# Designing a minibinder for a helical face of Fic

This site on Fic (filamentation induced by cAMP protein) from Hyphomicrobiales poses a problem of mixed chemistry. A binder must cover a largely hydrophobic helical surface while accommodating the charged and polar groups around it, which are costly to strip of water.

Target sequence: MPELIEELCDYVNDNWEAKTALHLAAYIMWRLNWIHPFSDGNGRTSRILSYVVLCIRIGYVLPGSKTIPDQIVDNRKPYFDALEAADDAWKTGIIDLNRMEKLLESLLAVQLTDILDQAAGTHHLEP

The starting design is a 75-residue minibinder that lays two helices against this surface.

Starting sequence: QETVEELKARRKELDEKHILEALRKLKEVAKEAGDDDDDEDIDRRLMEVADEVVEKNAEEFRKLQRAIEEAKARQ

The predicted pose of the binder on its target:
């Protein structure tokens, strides 16, 4: 178990420059859940740690109250599907986080768009 | 005066420190919450810890990354 956490840290450190912030966040989201190091709270811990690394890689606390972790909790099916896709790829020894990266990208866009809507006022575009 | 290689080694240690520190703090919040807290309250408290960890560590990372870029320019 400690060896697997060390491998997680090594991957993030070794790929910090070569991979995008979304890739590193997706990796932590998937890998910590896969390692499953705690008796409880693995899902929420992996979601929050992934968000922390995303913010640090970008360089600041991401603005917006409709955060990526909150959005995942509100609609868990795409999140579970993305985890399953990464698990399936890993059965053959391949890291394939495309589904998780696309999910996180869309959730990031929602979080940032919410800020733009607030900055532009209370103009509602949806009935 | 540190070389690019030494600065990158320090950045690797800092990145590992960030991950382990965040993991430790998040575990403490999850442990403190126990079974009688609802999930929404726990998630809110975890996000507060996350924001604090990011704020504390992002500045240190930016300073180190800038030092690496400056060292590269001198080579």
């Amino acid at each position: 178990m400690p060896e697997l956490i060390e491998e997680l840290c090594d991957y993030v450190n070794d790929n910090w420059e070569a991979k995008t912030a979304l890739h590193l966040a997706a990796y932590i989201m998937w890998r910590l859940n896969w390692i499953h190091p705690f008796s409880d709270g693995n899902g929420r811990t992996s979601r929050i740690l992934s968000y922390v690394v995303l913010c640090i890689r970008i360089g600041y606390v991401l603005p917006g109250s409709k955060t990526i972790p909150d959005q995942i909790v509100d609609n868990r099916k795409p999140y579970f599907d993305a985890l399953e896709a990464a698990d399936d790829a890993w059965k053959t020894g391949i890291i394939d986080l495309n589904r998780m990266e696309k999910l996180l990208e869309s959730l990031l866009a929602v979080q940032l768009t919410d800020i733009l809507d607030q900055a532009a006022g209370t103009h509602h575009l949806e009935p | 005066q540190e070389t690019v290689e030494e600065l990158k080694a320090r950045r690797k240690e800092l990145d590992e420190k960030h991950i382990l520190e965040a993991l430790r703090k998040l575990k403490e919040v999850a442990k403190e919450a126990g079974d009688d807290d609802d999930d929404e309250d726990i998630d809110r408290r975890l996000m507060e810890v996350a924001d604090e960890v990011v704020e504390k560590n992002a500045e240190e990372f930016r300073k180190l990354q800038r030092a690496i870029e400056e060292a590269k320019a001198r080579q």

Every structure here, and every verdict on whether a change strengthens, weakens or maintains binding, comes from computation rather than measurement. Each step makes substitutions in the parent sequence, meaning the best binder so far, and is compared with it.

## Step 1

E16M gives a far better predicted binder and is carried forward. In the binder's first helix, Glu16 rests against target Cys9, whereas methionine reaches target Val12, Asn13 and Trp16. A flexible, uncharged side chain probably suits this partly nonpolar patch. Binder Lys12 also gains a salt bridge to target Glu17.

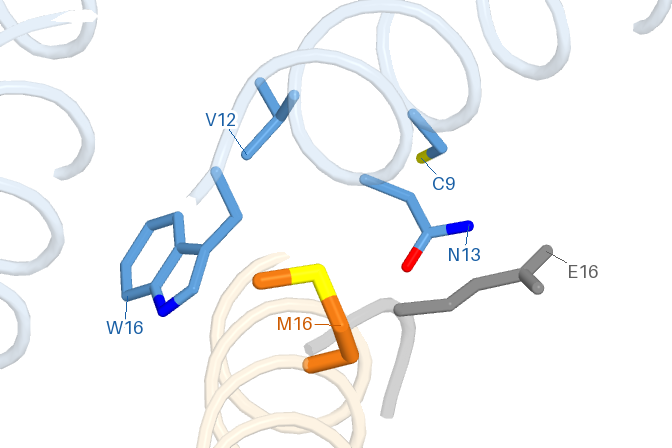
E16M beside target Cys9, Val12, Asn13 and Trp16, with the old side chain gray, the new one orange and target residues blue. Each close-up shows one of several predicted models, with close polar atoms joined by dashes; a bond that most other predictions lack is treated as absent in the text.

## Step 2

A22S, L23A, A30E and V53K together make a far poorer predicted binder, and are discarded. The variant cannot be placed reliably on the target. Shortening binder Leu23, which covers target Leu49 in the parent sequence, may cost hydrophobic burial, but no substitution is isolated.

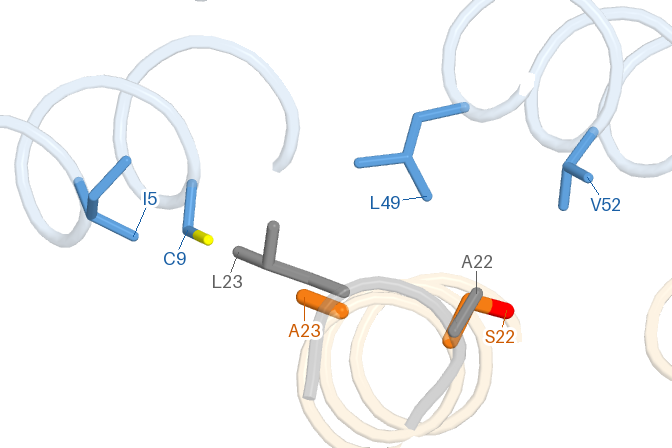
L23A and A22S near target Ile5, Cys9, Leu49 and Val52.

## Step 3

A30E alone yields a better predicted binder and joins the parent sequence. Binder Ala30 touches target Phe38; glutamate instead lies against target Gly41, hydrogen-bonds to Thr45 and forms a salt bridge with Arg44, which loses its pairing with binder Asp43. A polar partner seems to suit this edge, so the previous loss probably involves the other three substitutions.

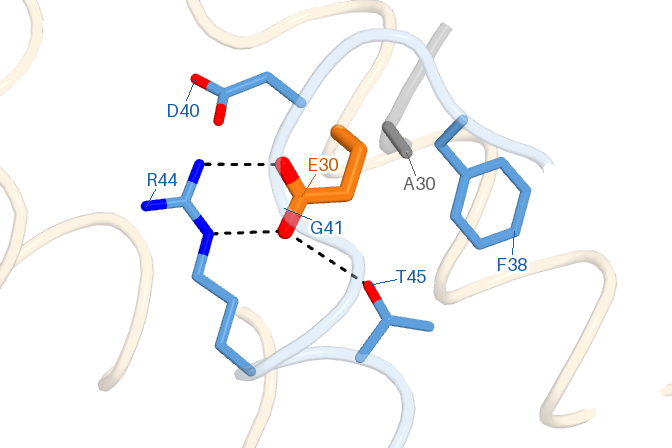
A30E among target Phe38, Gly41, Arg44 and Thr45.

## Step 4

With D15H, I42W, E55F and A58L, the design is a far poorer predicted binder and is dropped. The pose shifts, binder His15 lacks the aspartate's hydrogen bond to target Trp16, and binder Lys12 loses its packing on that tryptophan. New contacts from binder Leu58 to target Ile56, Gly59 and Tyr60 apparently do not compensate.

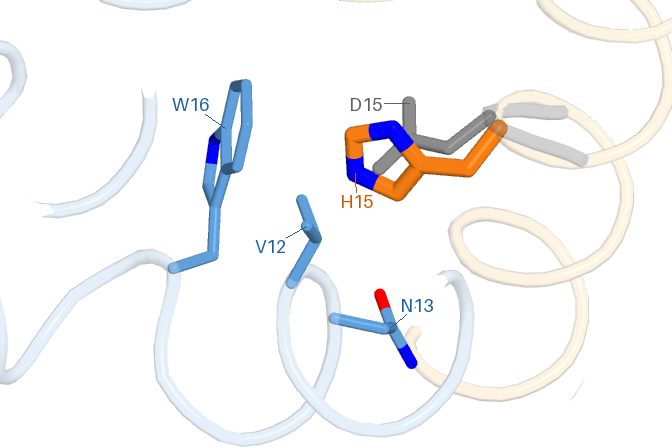
D15H near target Val12, Asn13 and Trp16, with the old binder laid onto the new pose.

## Step 5

L23Q, L26D, E30R and V54L produce a far poorer predicted binder, so the parent sequence stands. No dependable complex emerges. Plausibly, polar replacements for binder Leu23 and Leu26 suit target Ile48 and Leu49 badly, while binder Arg30 brings a like charge toward target Arg44.

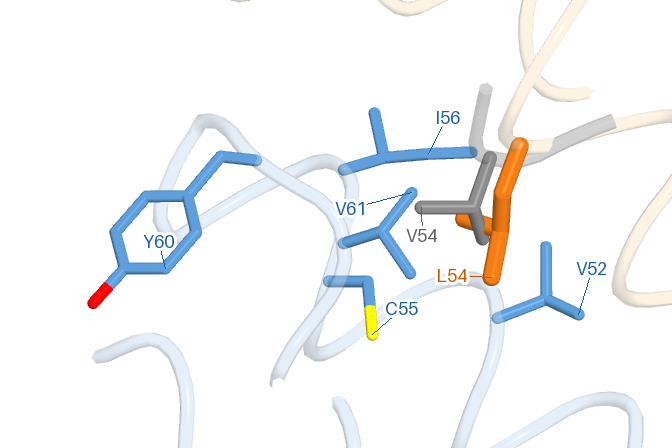
V54L near target Val52, Cys55, Ile56 and Val61.

## Step 6

The variant carrying I19S, E30D, L46F and A50M is a far poorer predicted binder and is set aside. Its placement is too uncertain to read contacts from. One possible cost is removing binder Ile19, whose hydrocarbon spans target Trp16 and Val53.

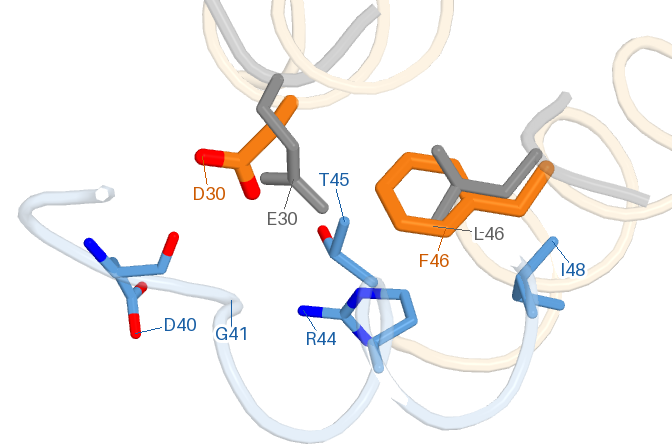
E30D and L46F near target Gly41, Arg44, Thr45 and Ile48.

## Step 7

Combining D15N, I19A, E55H and A58R gives a far poorer predicted binder, which is not kept. Target Trp16 loses its hydrogen bond with binder position 15 and its packing with positions 12 and 19. This loosening may outweigh the hydrogen bond that binder Arg58 adds to the backbone of target Gly59.

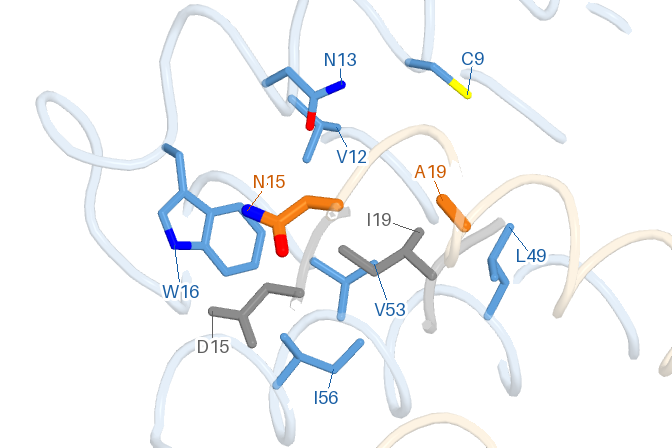
I19A and D15N near target Trp16, Leu49, Val53 and Ile56.

## Step 8

D15N, E30D, A50V and V54L leave a far poorer predicted binder, and none is retained. Binder Asp30 preserves the glutamate's polar contacts, and binder Val50 and Leu54 add packing. As in step 7, however, binder Asn15 makes no hydrogen bond to target Trp16, which makes D15N a shared suspect.

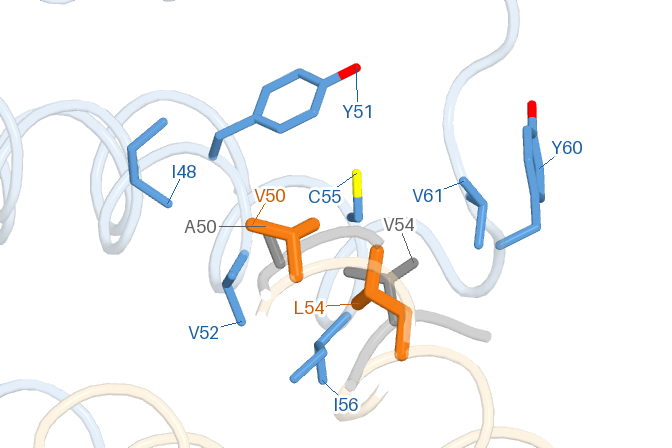
V54L and A50V beside target Tyr51, Val52, Cys55, Ile56 and Val61.

## Step 9

M16L, A22I, D39Y and L46M result in a far poorer predicted binder and are rejected. Binder Leu16 sits on target Cys9, as the original glutamate does, suggesting that shape matters here as well as hydrophobicity. The binder also gives up Asp39's salt bridge to target Arg44 and Leu46's contact with target Ile48.

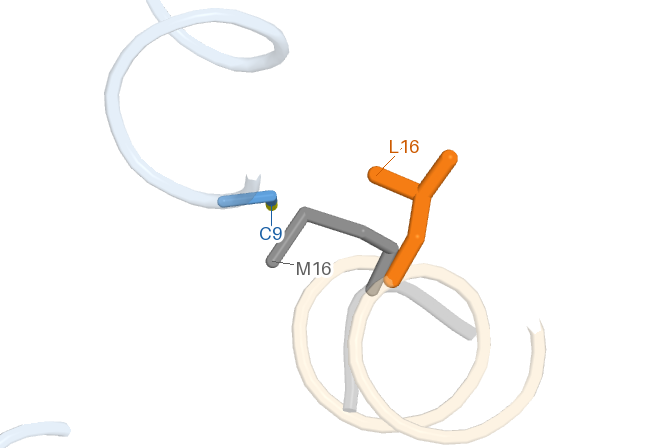
M16L beside target Cys9, with the old binder laid onto the new pose.

## Step 10

K27A, I42V, V54I and N57H make a better predicted binder, and all four enter the parent sequence. In the binder's second helix, Ile54 keeps valine's contacts with target Val52, Cys55 and Val61 and adds Tyr51. The other three positions keep their partners. Isoleucine's extra carbon may fill this hydrophobic patch more fully, though the credit belongs to the group.

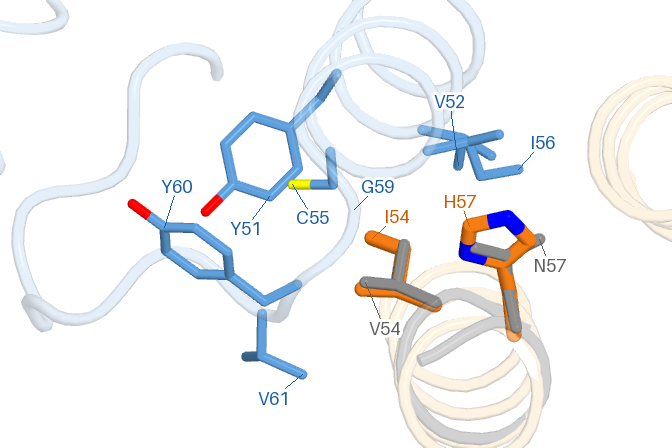
V54I and N57H beside target Tyr51, Val52, Cys55, Ile56 and Val61.

## Step 11

With M16F, H18L, L23R and E30K, the design is a poorer predicted binder and is not adopted. The binder shifts, and its Phe16 lies on target Ile5, Glu6 and Cys9, away from the methionine's patch. Binder Arg23 and Lys30 both pair with target Asp40, while position 30 loses target Arg44. New salt bridges evidently do not guarantee a gain.

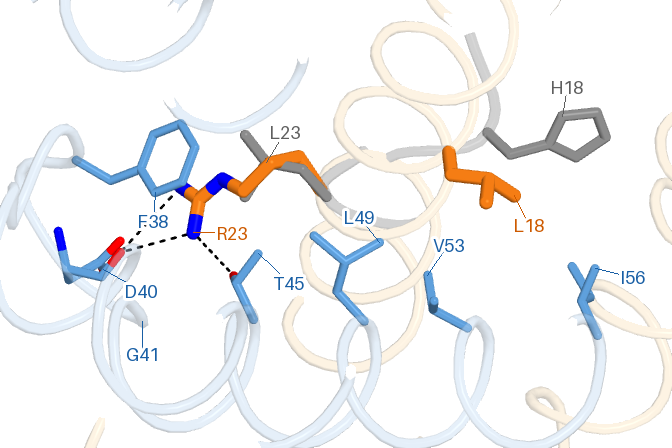
L23R and H18L near target Phe38, Asp40, Thr45 and Ile56, with the old binder laid onto the new pose.

## Step 12

L23Y, D39E, A50V and E55F give a poorer predicted binder, leaving the parent sequence unchanged. Binder Tyr23 extends beyond target Leu49 to Ile5, Leu32 and Phe38. Against that, binder Glu39 misses the salt bridge to target Arg44 and binder Met47 leaves target Tyr51, either of which may contribute.

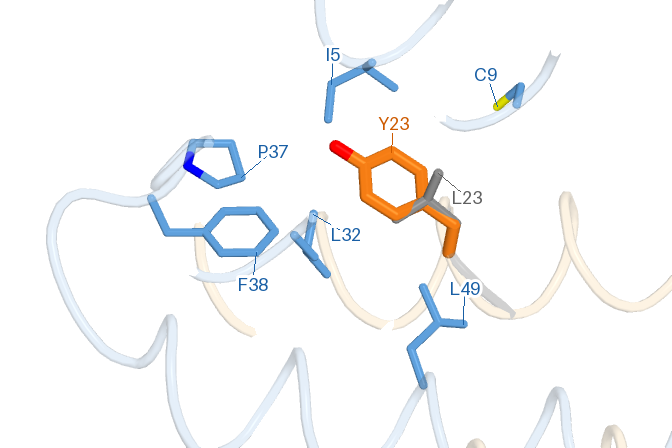
L23Y among target Ile5, Leu32, Phe38 and Leu49.

## Step 13

L20R gives a comparable predicted binder and is not carried forward. Binder Leu20 only grazes target Cys9, while arginine lies against it and pairs with target Glu6. The salt bridge may merely repay the cost of desolvating and ordering two charged side chains.

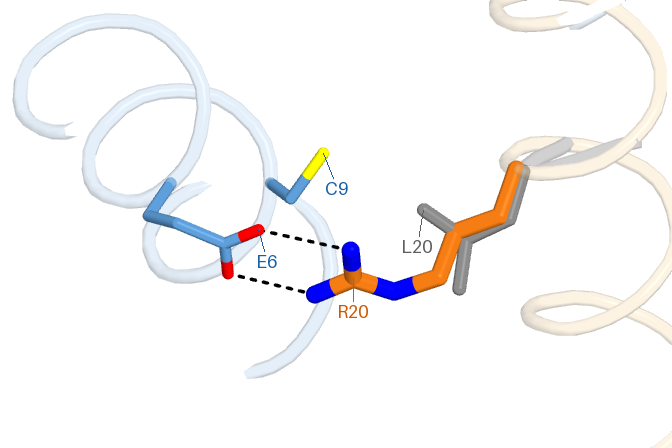
L20R beside target Glu6 and Cys9.

## Step 14

Introducing H18R, L23V, L26M and M47Q makes a poorer predicted binder, which is discarded. Binder Val23 and Met26 still cover target Leu49, but binder Gln47 loses the methionine's contact with target Tyr51, and binder Met16 slips off target Val12. Reduced nonpolar packing at those spots is a possible cause.

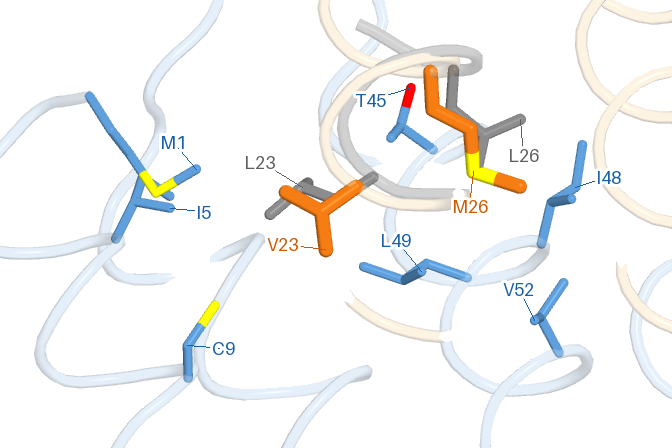
L26M and L23V near target Thr45, Ile48 and Leu49.

## Step 15

The E30T variant is about as good a predicted binder as the parent sequence, which keeps Glu30. Threonine retains the hydrogen bond to target Thr45, while binder Asp43 takes over pairing with target Arg44. A charge at binder position 30 therefore seems dispensable, at least when another acid can stand in.

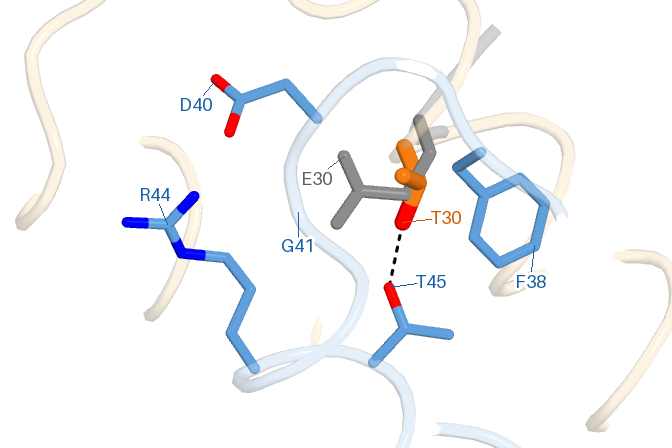
E30T among target Phe38, Gly41, Arg44 and Thr45.

## Step 16

D15T by itself makes a far poorer predicted binder, so the aspartate stays. Threonine still touches target Trp16 but loses the hydrogen bond to it and the contact with target Ile56. Binder Lys12 also loses its salt bridge to target Glu17. The carboxylate, probably accepting a hydrogen bond from the indole NH, may hold this end of the helix in place, consistent with steps 4, 7 and 8.

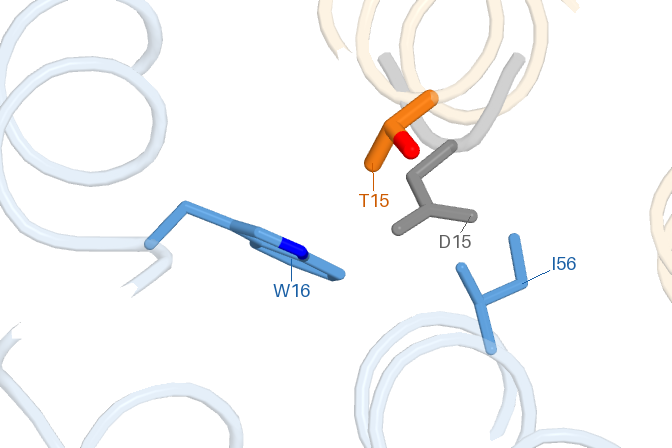
D15T beside target Trp16 and Ile56.

## Step 17

F61H produces a roughly equivalent predicted binder, and phenylalanine remains. Either ring rests on target Gly59, in a loop, suggesting that this peripheral contact tolerates added polarity.

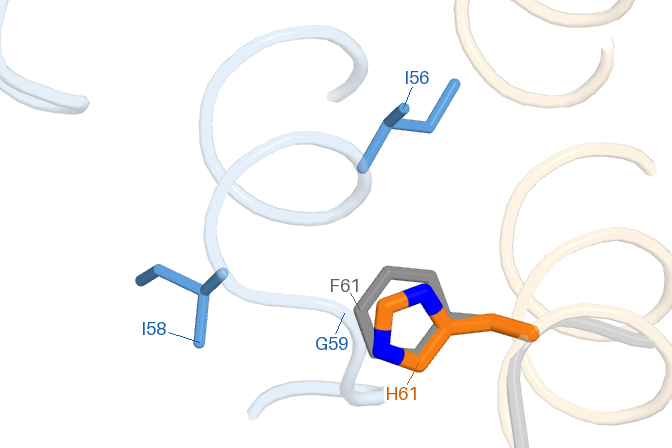
F61H near target Ile56, Ile58 and Gly59.

## Step 18

L26D, E30Q, L46D and A50N yield a far poorer predicted binder and are dropped. No reliable binding arrangement is found. Binder Leu26 and Leu46 both cover target Ile48 in the parent sequence, and aspartates there would probably be costly to bury.

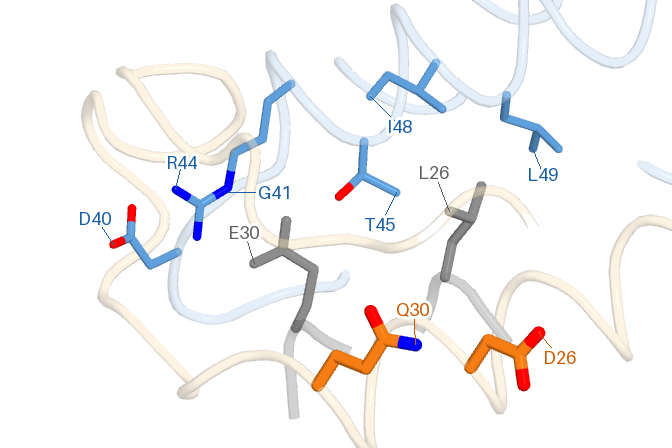
E30Q and L26D near target Arg44, Thr45, Ile48 and Leu49, with the variant laid onto the earlier design's pose.

## What this target wants

The best design comes from step 10 and carries E16M, K27A, A30E, I42V, V54I and N57H. It is a far better predicted binder than the start, with a confidently modelled interface.

Final sequence: QETVEELKARRKELDMKHILEALRKLAEVEKEAGDDDDDEDVDRRLMEVADEVIEKHAEEFRKLQRAIEEAKARQ

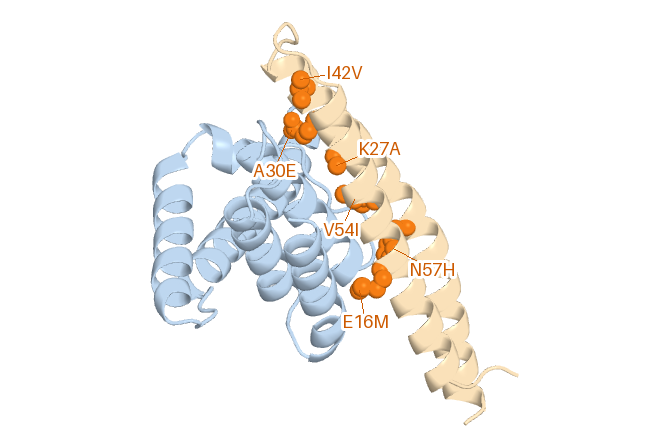
The final complex, with the target pale blue, the binder pale orange and side chains that differ from the start as orange spheres.

The predictions most clearly favor two binder residues around target Trp16: a hydrogen-bonding Asp15 and a flexible, nonpolar Met16, each supported by a single substitution. Binder Lys12 and Ile19 complete that cluster. At binder position 30, they favor a polar side chain that can hydrogen-bond to target Thr45, with glutamate and threonine serving about equally.

On the weaker evidence of combined substitutions, they favor aliphatic binder residues at 23, 26 and 46 over target Ile48 and Leu49, binder Met47 and Ile54 around target Tyr51, and binder Asp39 beside target Arg44. Binder positions 20 and 61 tolerate the replacements tried.

The predictions argue against replacing binder Asp15, putting acids over the hydrophobic center, or assuming that extra bulk or another salt bridge will help.